# Editing a nanobody against an EthD domain protein

The target is an EthD domain-containing protein from the fungus Coleophoma, possibly a single domain of it. The binding site combines a helical surface with neighbouring strands.

Target sequence: MGVQMVVTIWRKDGMSREEFIDYWTKIHAPKLMNSVPALKKYVTKYTQHPLKSVETTSSEEPDGVAVFTADSKEDLDMVFQSKEFFEHVAPDNENYVKEMKTIILSDDEMVTVYERDPK

Starting nanobody: QVQLVESGGGSVQAGGSLRLSCAASGSTLSNYVMGWFRQAPGKEREGVAALFARGGNTYYADSVKGRFTVSLDNAKNTVYLQMNSLKPEDTALYYCAAGSAYLWNPFRPSQYDYWGQGTQVTVSA

Predicted complex (target, then binder):
């Protein structure tokens, strides 16, 4: 049983999507991995999903999705409510983020509609 | 769906103490981040303290660290801000706010969904 924290991200005004993706993947993610010791202890998978839609001047389109997998909500709390996260990582969001929105998906609340049997 | 009502504001001499209360109704606070904000005349609203109700972690703006303490009484569904060693620059309208437990910046007002109407704190020199 597990959970996924799904973070939808909109890039900072005046930043191109390419600049956002470069900063997010090459600057921000390493800062998160290096500054928050709890992350590797409690998060089992972290993926970044750049969204390659048609470029627009509209700020309504999201630019990326981050997904953090963990065994429980409490494990996510150990990371994203930690002192190290708010001291080192959250301030860095001001350099490339306009807005973030977070949802939590729980395997306890999942309804499987189809799954291919393992070979 | 959450209503927040602040109380406990007032006037005090520099060096004094006040305790602000934020009573919540409509939902329990156990899944929220509770924030205290303040706004002095002519200034932007600024974050002062935050409490993550799950886990109990607290965070403070540098200007108040060591002087202010945020706490939660789950039985009363009430958040407190104990303010000690008050200075004239602490004079402001103080607001309580509630937001998602997974907000990414607890000192950013746009991160909070529910707001009280504020309680005035005035600190005389």
């Amino acid at each position: 049983m597990g959970v996924q924290m799904v973070v939808t991200i909109w890039r900072k005004d005046g930043m191109s999507r390419e600049e956002f993706i470069d900063y997010w993947t090459k600057i921000h993610a390493p800062k998160l991995m290096n500054s928050v010791p709890a992350l590797k202890k409690y998060v089992t998978k972290y993926t970044q999903h750049p969204l390659k839609s048609v470029e627009t001047t509209s700020s309504e389109e999201p630019d990326g999705v981050a997904v953090f997998t963990a065994d429980s909500k409490e494990d996510l709390d150990m990371v994203f409510q930690s002192k190290e996260f708010f001291e080192h990582v959250a301030p860095d969001n001001e350099n490339y983020v306009k807005e973030m929105k977070t949802i939590i998906l729980s395997d306890d609340e999942m309804v499987t509609v189809y799954e291919r049997d393992p070979k | 769906q959450v209503q927040l009502v602040e109380s406990g504001g007032g006037s005090v001499q520099a060096g004094g103490s006040l305790r602000l209360s934020c009573a919540a109704s409509g939902s329990t606070l156990s899944n929220y981040v509770m924030g205290w904000f303040r706004q002095a005349p002519g200034k932007e609203r600024e974050g002062v303290a935050a409490l993550f109700a799950r886990g109990g972690n607290t965070y403070y703006a540098d200007s108040v660290k060591g002087r202010f303490t945020v706490s939660l009484d789950n039985a009363k569904n009430t958040v407190y801000l104990q303010m000690n060693s008050l200075k004239p620059e602490d004079t402001a309208l103080y607001y309580c706010a509630a937001g998602s437990a997974y907000l990414w910046n607890p000192f950013r007002p746009s991160q909070y969904d529910y707001w009280g109407q504020g309680t005035q704190v005035t600190v005389s020199a």

Numbering runs sequentially along each chain. The structures, and every judgment that binding rises, falls or holds, come from computation rather than measurement.

The target's helices present E74, D77, M78, Q81, F86, N93 and E94, and its strands M5, V7 and K98 through T102. The nanobody starts with its CDR2 loop beside target Q81, while CDR3 reaches across helices and strands. Each variant is built on the best design so far, called the reference. Edits always refer to the binder.

## Y102I

Does Y102I affect binding? It seems to: predicted binding improves, and the edit stays.

The CDR3 tyrosine packs against target M5, T102 and I104 and hydrogen-bonds to D77, whereas isoleucine only grazes F80. The pose shifts, however. Binder Y59, A101 and N105 lose hydrogen bonds, while the backbones of binder R54 and S100 gain them with target Q81 and K73. The benefit may lie in this repositioning.

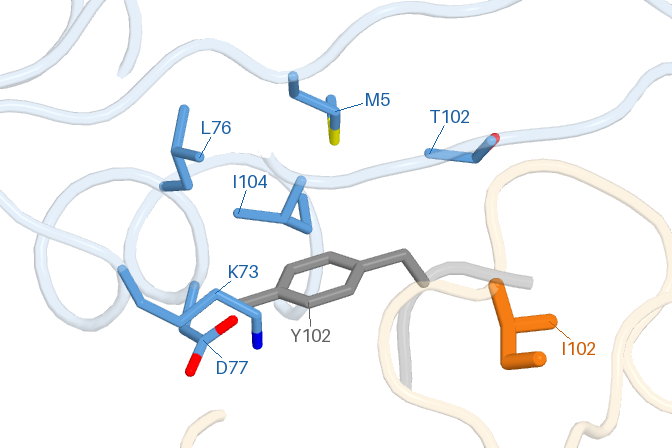
Y102I near target M5, D77, T102 and I104, with the old side chain gray, the new one orange and target residues blue. Here and below, any dashes link polar atoms that lie close in one sampled model; the text goes by what most predictions agree on, which may be fewer bonds.

## R108L

Does the R108L variant lose or gain affinity? It is predicted to lose a great deal, and is dropped.

In the reference, this CDR3 arginine only brushes target K98. The leucine variant has no reliable pose, so its contacts cannot explain the loss. The arginine's salt bridge to target E94 in the starting design hints that charge matters here.

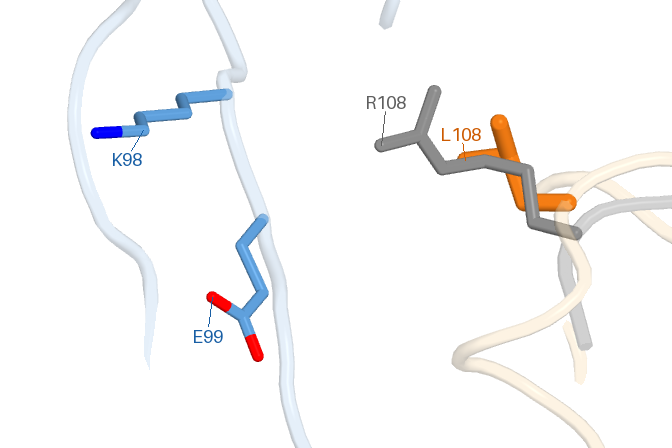
R108L beside target K98 and E99.

## G55L

After G55L, does the binder hold the target more or less avidly? Far more avidly, by prediction, and this becomes the reference.

Glycine, with no side chain, scarcely reaches target Q81 from CDR2. Leucine packs against M78 and Q81, and its backbone hydrogen-bonds to Q81. Binder N57 also gains a bond to target K83. Covering the greasy methionine with a nonpolar side chain plausibly drives the gain.

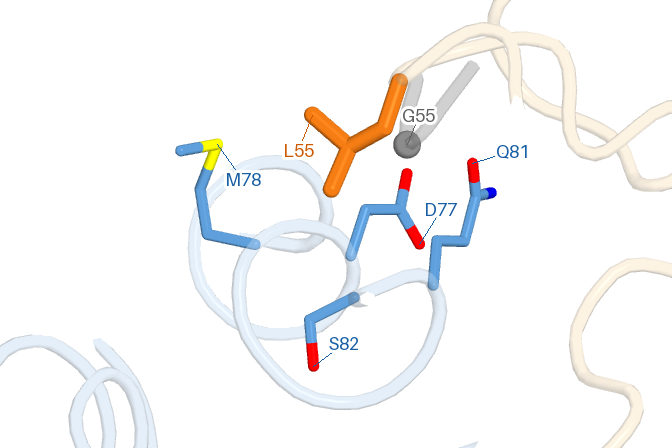
G55L beside target D77, M78, Q81 and S82.

## V33A, A101H and L103S

In which direction do V33A, A101H and L103S push binding? Downward, in the prediction, so the reference stands.

Alanine at 33, in CDR1, loses valine's light touch on target Q81. In CDR3, histidine presses on target T102 and I104, which alanine only skims. Serine hydrogen-bonds to target T102 but gives up leucine's hydrophobic packing with M5, V7, F80 and F85. Binder backbone bonds to target K73 and Q81 also disappear. No single edit can take the blame.

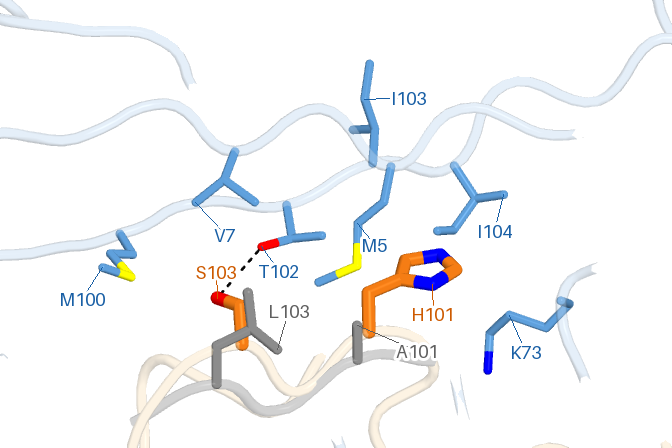
L103S and A101H near target M5, V7, T102 and I104.

## A101H

Is A101H alone an improvement or a regression? A large predicted regression, and alanine stays.

Histidine again packs against target T102 and I104, while binder N31 loses its backbone bond to target K73. The ring may be too bulky to sit against the strand without displacing its neighbours.

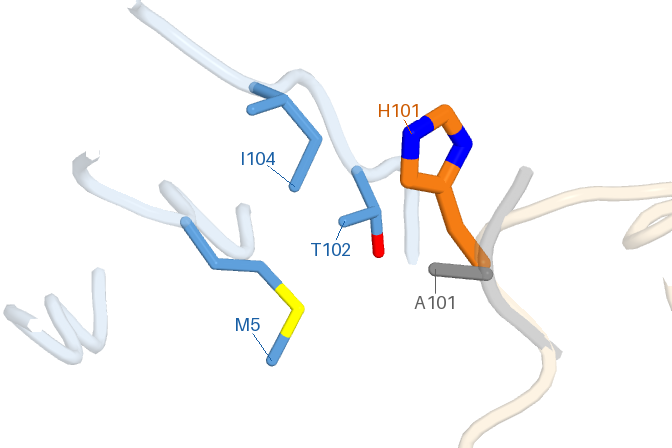
A101H facing target M5, T102 and I104.

## F52S

With F52S, would the complex be more or less stable? Less stable, as modelled, so the edit is set aside.

The CDR2 phenylalanine rests on target Q81 and F86. Serine hydrogen-bonds to Q81 but no longer reaches F86, and binder N31, R54 and L55 lose backbone bonds. In this setting, the new polar contact apparently fails to cover those losses.

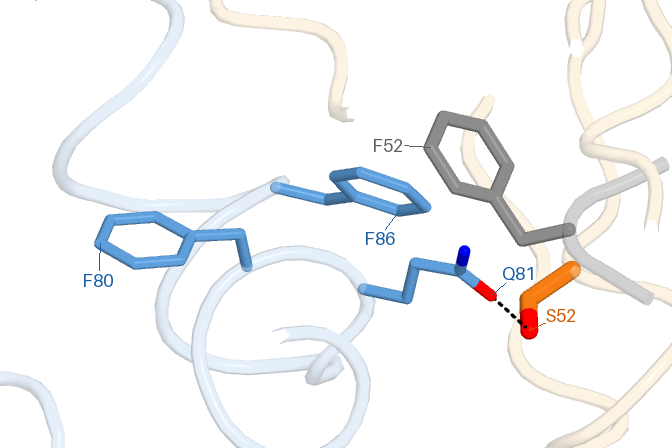
F52S beside target F80, Q81 and F86.

## V33A and L103S

Do V33A and L103S together affect binding? They seem to: predicted binding weakens, and neither is kept.

Binder residue 33 again loses touch with the target. Serine at 103 reaches target V7 and T102, but abandons M5, F80, F85 and leucine's backbone bond to N93. Binder L55 and N57 lose hydrogen bonds too. Either edit could be responsible.

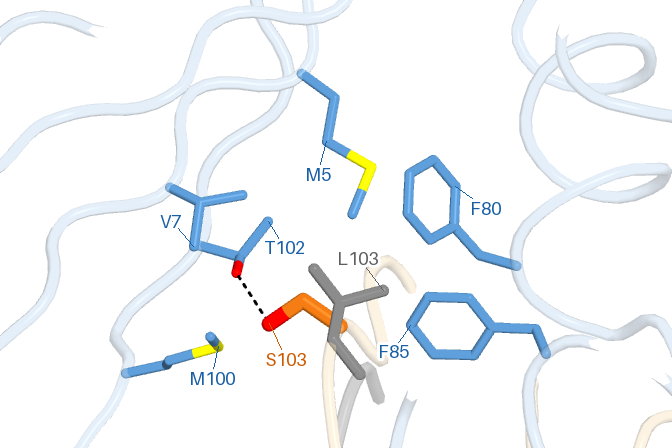
L103S among target M5, V7, F80, F85 and T102.

## R54G, W104A and R108S

Does a variant with R54G, W104A and R108S lose or gain affinity? It loses heavily in the prediction and is discarded.

Glycine removes binder R54's salt bridges to target E74 and D77. The CDR3 tryptophan spans target N93, E94 and V97 through M100, whereas alanine reaches only N93. Serine at 108 forfeits a salt bridge to target E94. Both charge pairing and buried surface shrink, and their shares cannot be separated.

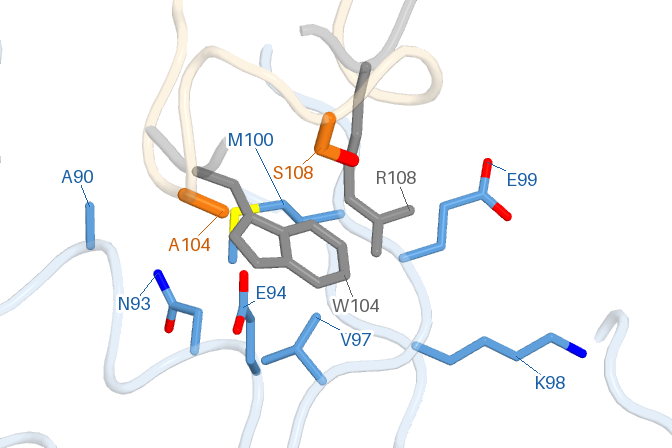
W104A and R108S near target N93, E94, V97 and M100.

## F52M, S100D and L103S

After F52M, S100D and L103S, is the target bound more or less avidly? More avidly, the prediction says, and all three carry forward.

Methionine preserves the packing on target Q81 and F86, and aspartate keeps the backbone bond to K73, whose positive charge may suit it. Serine at 103 bonds to target T102, this time retaining the backbone bond to N93. Binder A101 settles against target M5 and I104. Since L103S also appears in weaker variants, its value may depend on its partners.

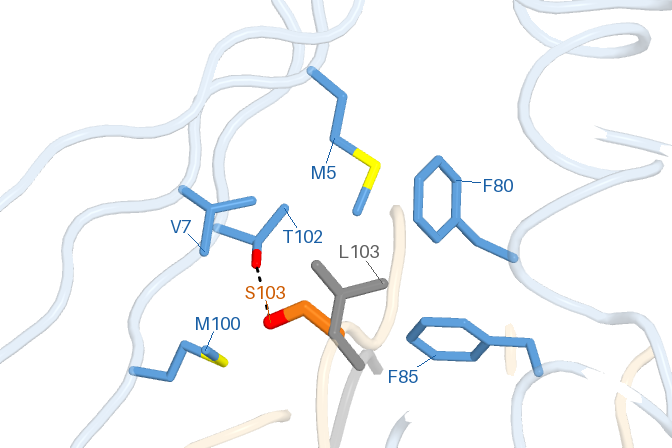
L103S with target V7, F80, F85 and T102.

## A101H with D100 and S103 in place

In which direction does A101H push binding on this reference? Sharply downward, as computed, and it is rejected.

Histidine trades alanine's packing on target M5 for packing and a hydrogen bond at T102. Meanwhile, binder S103 and W104 lose bonds to target N93 and A90. Crowding again seems likely, with a local gain disturbing the rest of the loop.

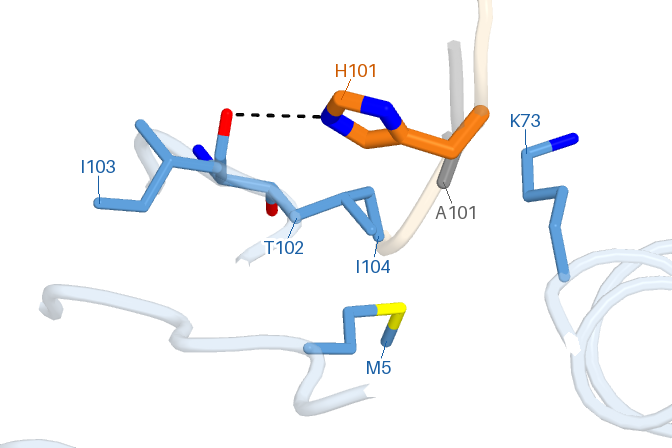
A101H near target M5, K73, T102 and I104.

## R54L, L55T and I102M

Is the combination of R54L, L55T and I102M an improvement or a regression? A large regression, by prediction, leaving the reference unchanged.

Leucine at 54 removes a positive charge near target K73, but also the salt bridges to E74 and D77. Threonine bonds to target Q81 yet leaves M78, which the new leucine now touches. Methionine at 102 loses isoleucine's contact with target F86. Nonpolar packing is probably a poor substitute for charge pairing, though the edits are not isolated.

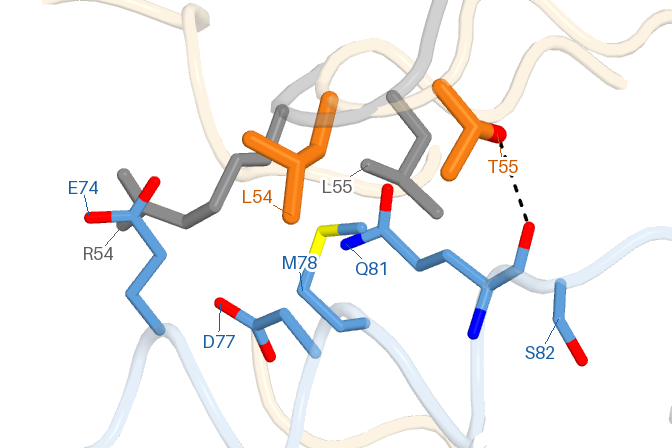
R54L and L55T along target E74, D77, M78 and Q81.

## R54Y, Y59I and W104N

Would R54Y, Y59I and W104N make the complex more or less stable? Much less stable, as modelled, and none is adopted.

Tyrosine at 54 packs against target E74 and D77 but cannot form salt bridges. Isoleucine at 59, in CDR2, keeps the contact with target F86. Asparagine reduces tryptophan's broad footprint to target M100 alone, losing hydrogen bonds to A90 and E94. The changes at 54 and 104 are the likelier causes.

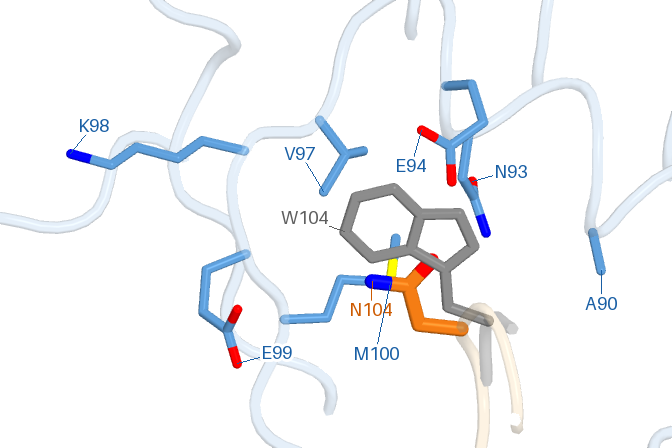
W104N beside target A90, N93, E94, V97 and M100.

## M52S and P106Q

Do M52S and P106Q affect binding? They seem to: predicted binding improves, and both join the reference.

Serine swaps methionine's packing for a hydrogen bond to target Q81, while glutamine in CDR3 keeps proline's contact with F86. Binder N31, R54 and L55 lose backbone bonds, as with F52S. Here, though, binder V33 gains contact with target F86 and Y59 bonds to K83's backbone. Serine may work when other residues cover F86, but neither edit is tested alone here.

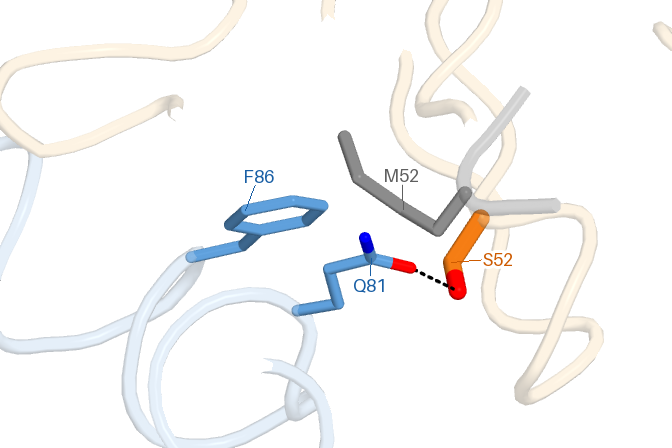
M52S next to target Q81 and F86.

## I102H

Does the I102H variant lose or gain affinity? It is expected to lose affinity, so isoleucine remains.

Both side chains merely graze target M5 and F80, and the contacts do not explain the difference. Histidine's polar ring may fit these nonpolar surroundings less well.

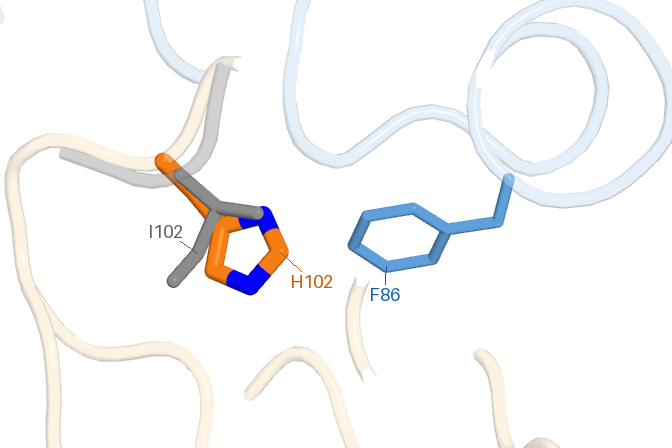
I102H with target F86.

## S103F

After S103F, does the binder hold on more or less avidly? Far less avidly, by prediction, and serine stays.

Serine packs against target V7 and bonds to N93 and T102. Phenylalanine loses all this and only skims F80 and F85, while binder N105 loses hold of target A90. This hydrophobic patch accommodates leucine in earlier designs, so the ring's size or shape is the likelier problem.

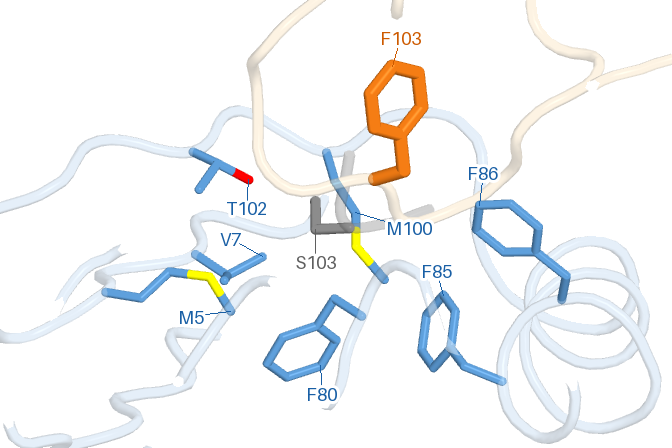
S103F among target V7, F80, F85 and T102.

## What this target wants

The best design combines F52S, G55L, S100D, Y102I, L103S and P106Q. It is predicted to bind far better than the start, with a confidently modelled interface.

Its sequence: QVQLVESGGGSVQAGGSLRLSCAASGSTLSNYVMGWFRQAPGKEREGVAALSARLGNTYYADSVKGRFTVSLDNAKNTVYLQMNSLKPEDTALYYCAAGDAISWNQFRPSQYDYWGQGTQVTVSA

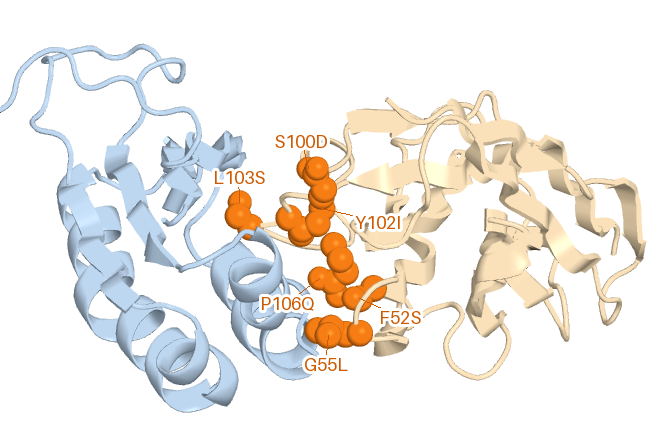
The final complex, with the target pale blue, the binder pale orange and side chains that differ from the start as orange spheres.

Along the helices, the predictions favor a nonpolar leucine at binder 55 against target M78, hydrogen bonds around target Q81, and cover for F86 from binder V33, Y59 and Q106. They also favor arginines at binder 54 and 108, facing target D77 and E94, and a broad tryptophan at binder 104 across target N93 through M100. The evidence for R54 and W104 comes from combined edits.

Near the strands, the predictions favor a small alanine at binder 101 and isoleucine at 102. Serine at binder 52 or 103 helps only in certain combinations, if it helps at all. The changes to avoid are rings like those tried at binder 101 through 103, removing either arginine, and shrinking the tryptophan.